Biochemist: The target is mouse F-box and leucine-rich protein 22: MHITQLNRECLLCLFSFLDKDSRRSLSRTCSQLRDVFEDPTLWPLLHFHSLAELKKDNFRLSPALRSLSICWHSSRVQVCSIEDWLKSALQRSICSQHESLVNDFLLQVCNRCPNLTSVTLSGCGHVTDDCLARLLLSCPRLRTLRLENCARVTNRTLAAVAAHGRALQTLHVDFCRNVSAAGLLRLRAACPNLRLSAERSAAMIPDQPPRARVCAASAFSAAPGRQSMPHPTGSY

The starting design is a 72-residue minibinder: GLEEMEREAEELKEEAKEFMEAGVMDLEWWKKLLKEVQEALERATDEMKRWMLQKEIFILKEVIEYVEEQQQ

Structure prediction before any mutation:
């Protein structure tokens, strides 16, 4: 019995158990399986472990996307946060490439994915305030925004949250060294019903997450979820 | 020391492999960067800056050799 003899619901179910690369490999075997791969209902959740994964042709962005997570943990995050005039040519070039990858990807998300409800960006030291302002404007249903160890996030992002984050219920700006206490105070006053968490630089983890506290809902010493993070597969 | 440079080179090779599989930062990109760093060394007069550039040239040559081997 060939896989193409299964009905569409069965094929979607089978694809849902596969990682992105396996889904892409099947999509290249015939047009029926390509149509399943392209189905927006296959892609409500996207999780990325590295910036290079953002360029792969093994997933699809669509209005069906509800949750996006980019959790990139690299020694390069610490390097990219130093001032440009202190960076060597090698450091500057790599950081510039990383910034381009993240910002270009998030621009596509803004254009393609207006129904996002949850975004997590951890270790994304290249994400800018302008990019986040655009994301907030483009995704009016966003309820949860988690920004962890994002060095280029400043009080300007907090201002964008106050101005454009009308549906936002939860904001984490943990280990974001360029967000000030004054900015947080203004945000609390402007958005009193917003659940706001802002761990500061004394607890900053350079390129590695605190065990259970960096990329997950329980990331801050909460219960068990033992790294409450998705399973090691990270396929979504 | 040399051990530190070798560790940095290995880390960067792994990143280069990942990005090359994603279709970015190809061999020509790395070679262009090496040329830029070599030109910066020719212009540098500060001893610490020259040492840093020489270290980066070593790392870049290791990465380029690795990337060339992967394209066979």
């Amino acid at each position: 019995m060939h896989i193409t003899q299964l009905n569409r619901e069965c094929l979607l179910c089978l694809f849902s158990f596969l990682d992105k690369d396996s889904r892409r490999s099947l999509s290249r075997t015939c047009s029926q399986l390509r149509d399943v791969f392209e189905d927006p209902t296959l892609w409500p959740l996207l999780h990325f472990h590295s910036l290079a994964e953002l360029k792969k042709d093994n997933f699809r962005l669509s209005p069906a996307l509800r949750s996006l997570s980019i959790c990139w943990h690299s020694s390069r995050v610490q390097v990219c946060s130093i001032e440009d005039w202190l960076k060597s040519a090698l450091q500057r070039s790599i950081c510039s490439q990383h910034e381009s990858l993240v910002n270009d990807f998030l621009l596509q998300v803004c254009n393609r994915c207006p129904n996002l409800t949850s975004v997590t960006l951890s270790g994304c030291g290249h994400v800018t305030d302008d990019c986040l302002a655009r994301l907030l404007l483009s995704c009016p249903r966003l309820r949860t925004l988690r920004l962890e160890n994002c060095a280029r996030v400043t009080n300007r992002t907090l201002a964008a949250v106050a101005a454009h984050g009308r549906a936002l219920q939860t904001l984490h700006v943990d280990f974001c060294r360029n967000v000030s206490a004054a900015g947080l105070l203004r945000l609390r006053a402007a958005c009193p019903n917003l659940r706001l968490s802002a761990e500061r630089s004394a607890a900053m983890i350079p390129d590695q997450p605190p065990r259970a506290r960096v990329c997950a809902a329980s990331a801050f010493s909460a219960a068990p979820g033992r790294q409450s993070m998705p399973h090691p597969t990270g396929s979504y | 020391g040399l051990e530190e440079m070798e560790r940095e080179a290995e880390e960067l090779k792994e990143e280069a492999k990942e990005f090359m599989e994603a279709g970015v930062m190809d061999l020509e990109w790395w070679k262009k960067l090496l040329k830029e760093v070599q030109e910066a060394l020719e212009r540098a007069t500060d001893e610490m800056k020259r040492w840093m550039l020489q270290k980066e040239i070593f790392i870049l040559k290791e990465v380029i050799e690795y990337v060339e081997e992967q394209q066979q």

How does it sit?

Structural biologist: All the structures and outcomes here are computed, not measured. On the binder's first helix, Phe19 nestles among target Leu51, Ala52, His98 and Leu101. The following loop lies against target Lys55, Gln97 and Leu101, while the second and third helices meet the target around Ser88, Leu90 and Ser93.

Biochemist: What does p.Glu14Arg/p.Phe19Leu do in the first helix?

Structural biologist: Binder Glu14 has no steady partner, while Phe19 has the four just named. The pair is predicted to impair binding, and no reliable pose emerges. Leucine may underfill the ring's space, but the two effects cannot be separated.

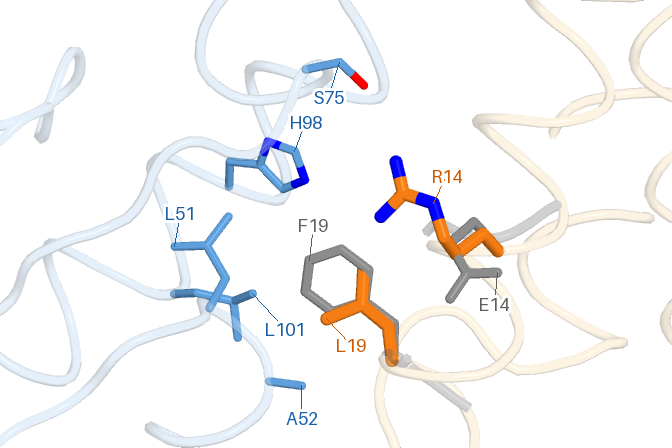
p.Glu14Arg/p.Phe19Leu near target Leu51, Ala52, His98 and Leu101, with the old binder overlaid on the new pose, old side chains gray, new ones orange and target residues blue. Here and below, any dashes link polar atoms that lie close in one sampled model; some don't hold up in repeat predictions, and the text doesn't count them.

Biochemist: And p.Leu53Ala, in the third helix?

Structural biologist: Binder Leu53 makes no consistent target contact. The substitution is predicted to improve binding, making this design the current lead. Alanine makes none either, so contacts do not explain the gain.

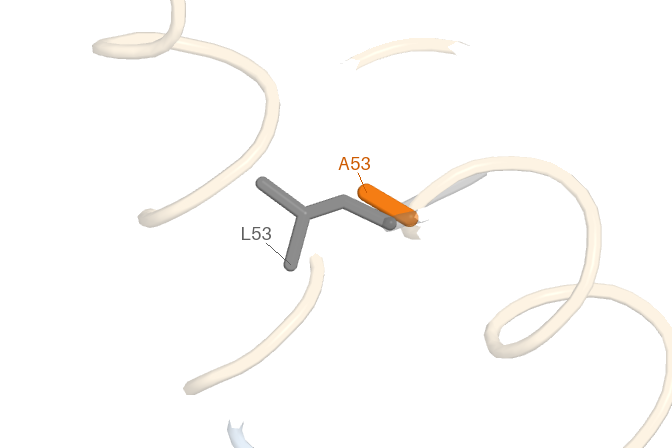
p.Leu53Ala, with no target residue near enough to draw.

Biochemist: What about p.Trp29Lys, in the second helix?

Structural biologist: The tryptophan rests against target Ser93, Ile94 and Gln97. Lysine is expected to reduce affinity sharply. The binder can no longer be placed with confidence, probably because a flexible, charged chain cannot replace a broad aromatic face.

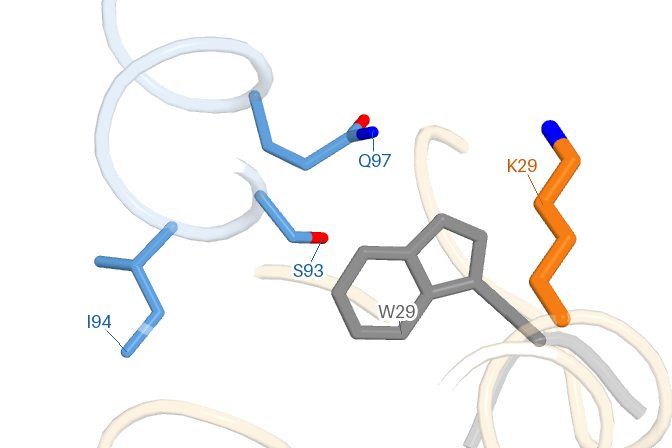
p.Trp29Lys beside target Ser93, Ile94 and Gln97.

Biochemist: How does p.Glu56Asp fare?

Structural biologist: This third-helix glutamate hydrogen-bonds to target Ser88 and touches Leu90. Shortening it is predicted to boost binding, and the current lead takes it up. Aspartate keeps both contacts and adds hydrogen bonds to the target backbone at Ala89 and Leu90. Binder Met52 and Ile59 also reach target Ser88 and Leu90, respectively, suggesting that the shorter chain lets the helix settle more snugly.

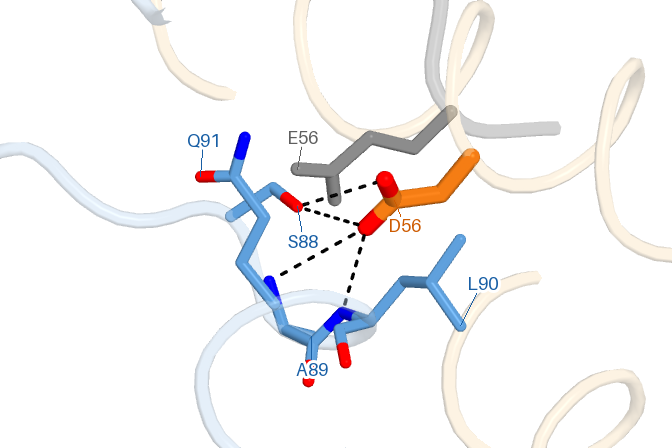
p.Glu56Asp with target Ser88, Ala89, Leu90 and Gln91.

Biochemist: And p.Trp51Phe, on the same helix?

Structural biologist: Binder Trp51 lacks a steady target partner. The change is predicted to be neutral and is not kept. Phenylalanine also lacks one. Elsewhere, binder Glu8 and Glu11 reach target Tyr236 and Phe220, while binder Glu15 loses its salt bridge to target Arg76.

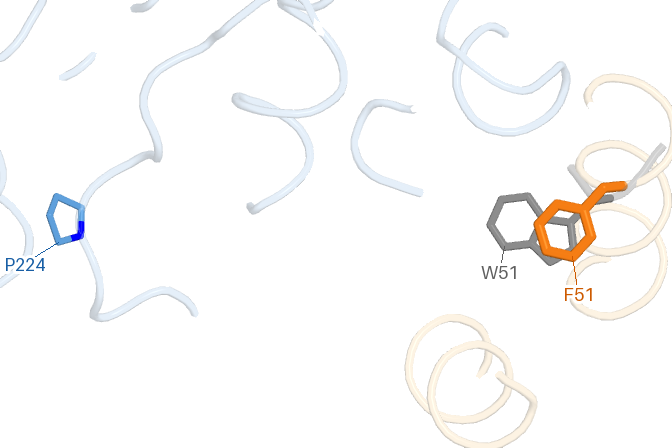
p.Trp51Phe near target Pro224.

Biochemist: What happens with p.Ala22Val/p.Trp51Met?

Structural biologist: Binder Ala22, late in the first helix, touches only target Ala52, and Trp51 has no lasting contact. Together the substitutions are expected to enhance affinity, and both enter the current lead. Valine spans target Ala52, Lys55 and Lys56, while methionine stays unengaged. Target Arg76 trades its salt bridge from binder Glu15 to Glu8 and meets binder Leu12. Valine's extra nonpolar surface may help, though neither substitution is tested alone.

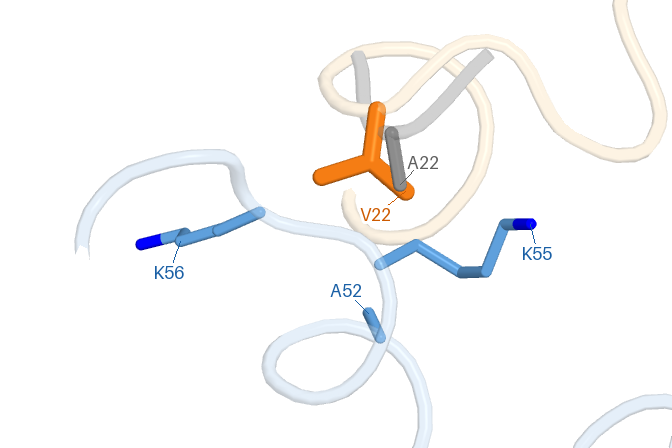
p.Ala22Val beside target Ala52, Lys55 and Lys56.

Biochemist: What about p.Glu15Ser?

Structural biologist: This first-helix glutamate hydrogen-bonds to target His98. Replacing it is predicted to be deleterious. Serine touches target Arg76 instead, and the pose shifts: Arg76 switches from binder Glu8 to Glu11, and binder Val22 leaves target Lys56. Serine is probably too short to hold the histidine.

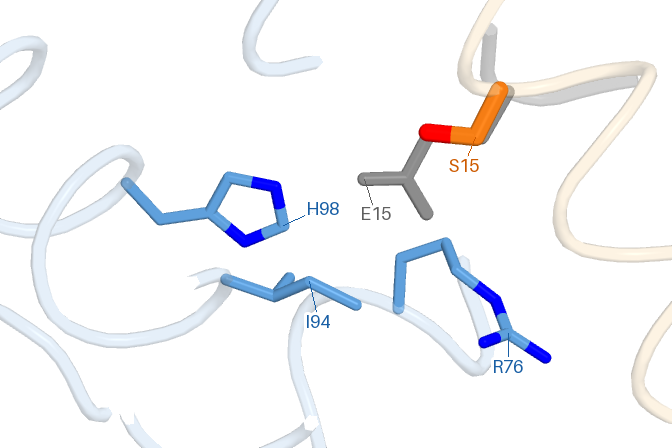
p.Glu15Ser with target Arg76, Ile94 and His98.

Biochemist: And p.Val24Tyr, in the loop?

Structural biologist: The valine lies against target Lys55 and Leu101. Predicted binding is about the same, so valine stays. Tyrosine keeps Leu101 and exchanges Lys55 for hydrogen bonds to the side chain and backbone of target Gln97. Binder Glu8 and Leu12 lose target Arg76, so gains and losses may cancel.

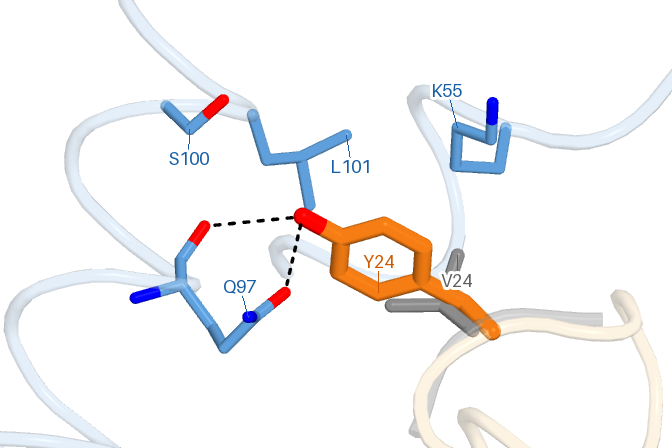
p.Val24Tyr among target Lys55, Gln97, Ser100 and Leu101.

Biochemist: How does p.Glu14Gln/p.Val24Gln compare?

Structural biologist: Binder Glu14 still has no regular partner, and Val24 has its same two. Affinity is expected to be essentially unchanged, and neither substitution is kept. Binder Gln14 remains unengaged, while Gln24 hydrogen-bonds to target Gln97, which loses contact with binder Trp29. The new bond may offset the lost packing.

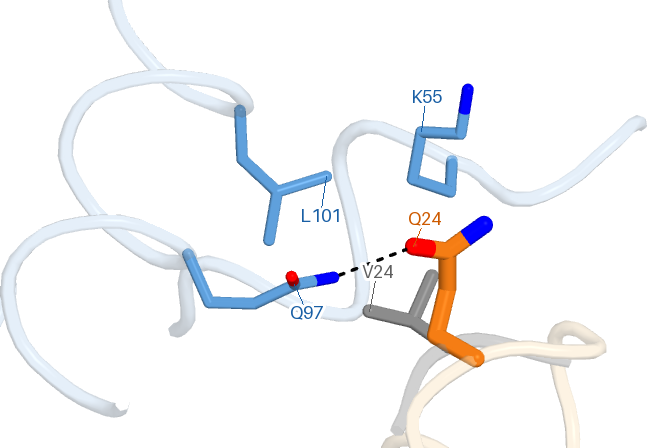
p.Val24Gln with target Lys55, Gln97 and Leu101.

Biochemist: What does p.Phe19Leu/p.Asp56Gln do?

Structural biologist: Binder Phe19 sits among target Leu51, Ala52, His98 and Leu101, and binder Asp56 bonds to target Ser88, Ala89 and Leu90. This design is predicted to diminish binding greatly, with no dependable pose. A smaller hydrophobic residue and a longer, uncharged polar one may disturb both patches, although their shares are unknown.

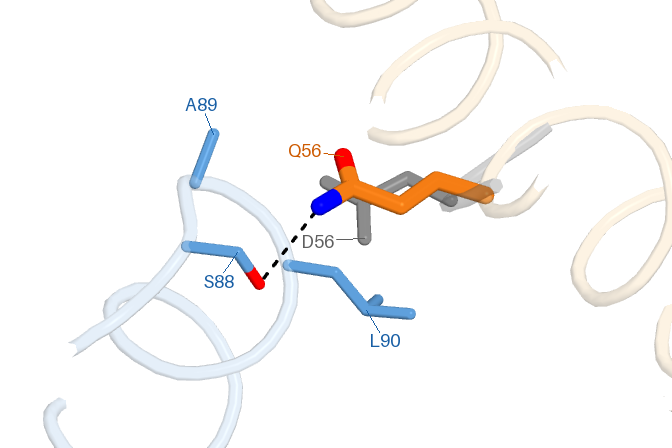
p.Asp56Gln near target Ser88, Ala89 and Leu90.

Biochemist: And p.Val22Asp/p.Val24Trp?

Structural biologist: Between them, these valines cover target Ala52, Lys55, Lys56 and Leu101. Exchanging both is predicted to impair binding. Aspartate retains only Lys56, and tryptophan touches target Lys55 and Gln97. Binder Leu33 also loses target Leu90. Lost nonpolar packing may outweigh new salt bridges to target Arg76, but neither substitution can be singled out.

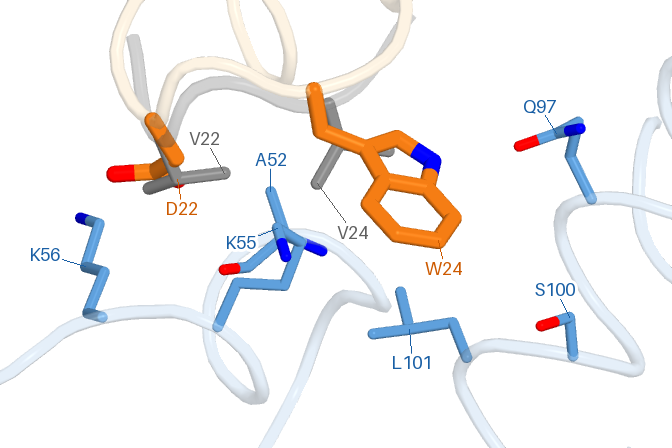
p.Val22Asp/p.Val24Trp with target Ala52, Lys55, Lys56, Gln97 and Leu101.

Biochemist: What about p.Trp29His?

Structural biologist: The tryptophan still covers target Ser93, Ile94 and Gln97. Histidine is expected to reduce affinity. It only grazes Ser93 and Gln97 and misses Ile94, while binder Val24 loses target Leu101. The smaller, more polar ring probably covers too little.

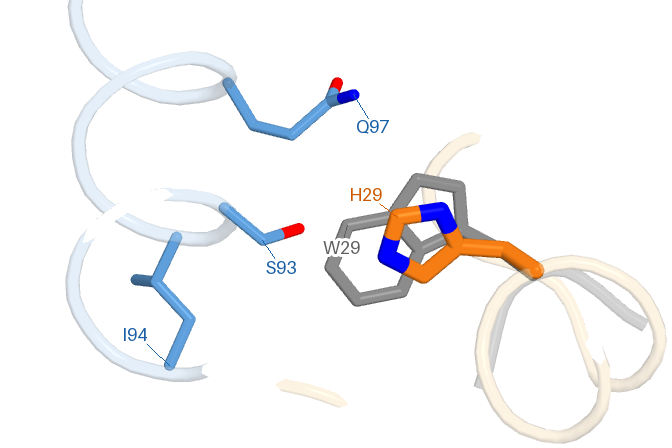
p.Trp29His beside target Ser93, Ile94 and Gln97.

Biochemist: How does p.Val22Thr fare?

Structural biologist: The valine contacts target Ala52, Lys55 and Lys56. Threonine is predicted to be neutral, so the current lead stands. Similar in shape but more polar, it keeps only Lys55. The pose shifts, and binder Glu4 reaches target Ala217, Ser218 and Ala219, perhaps compensating.

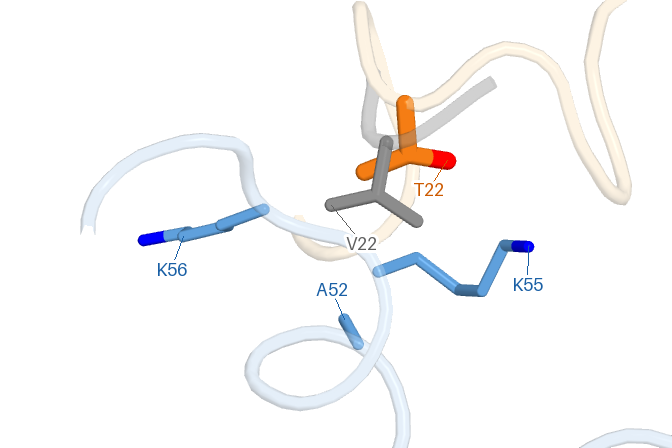
p.Val22Thr with target Ala52, Lys55 and Lys56.

Biochemist: And p.Trp29Tyr?

Structural biologist: Compared with tryptophan on target Ser93, Ile94 and Gln97, tyrosine leaves expected affinity about level and is not adopted. It hydrogen-bonds to Ser93 and leans on Gln97. A fairly large ring with a hydroxyl may make up for losing Ile94.

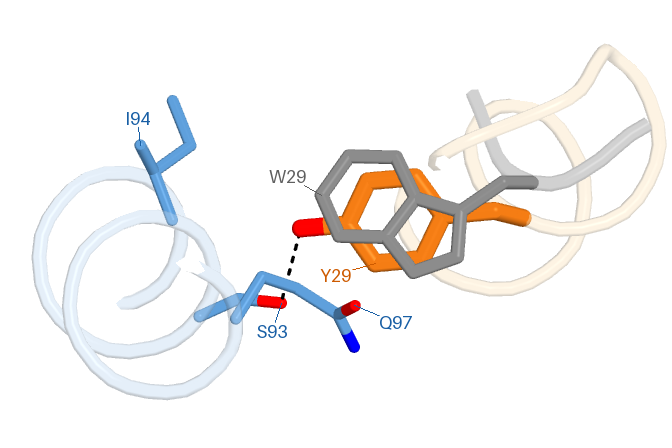
p.Trp29Tyr beside target Ser93, Ile94 and Gln97.

Biochemist: Which design is best overall?

Structural biologist: The one carrying p.Ala22Val/p.Trp51Met/p.Leu53Ala/p.Glu56Asp: GLEEMEREAEELKEEAKEFMEVGVMDLEWWKKLLKEVQEALERATDEMKRMMAQKDIFILKEVIEYVEEQQQ

Together these are predicted to improve binding greatly over the start, with moderate confidence in the modelled interface.

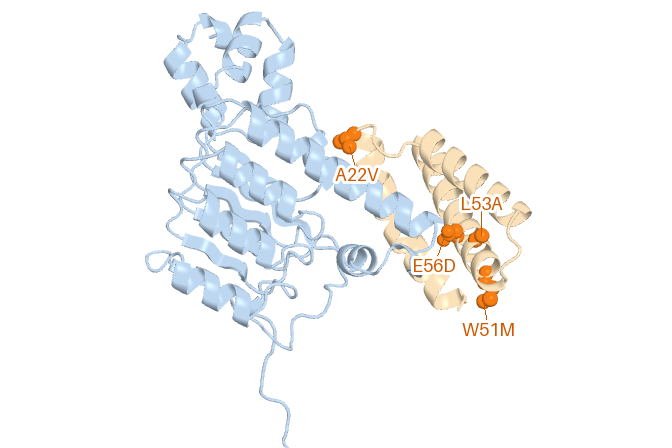
The final complex, with the target pale blue, the binder pale orange and side chains that differ from the start as orange spheres.

Biochemist: What does this target want from a binder?

Structural biologist: The predictions favor a large aromatic residue at binder position 29, tryptophan or tyrosine, against target Ser93 and Gln97. At 56 they prefer aspartate, bonding to target Ser88 and the adjacent backbone, with binder Leu33, Ile59 and Leu60 around target Leu90. They support keeping binder Glu15 for target His98, and probably binder Phe19, which is only changed in pairs. Valine or threonine suits binder position 22, while 24 accepts valine, tyrosine or glutamine. Binder Ala53 is favored for reasons the contacts do not reveal.

They argue against lysine or histidine at 29, serine at 15, and the binder combinations Arg14 with Leu19, Leu19 with Gln56, and Asp22 with Trp24.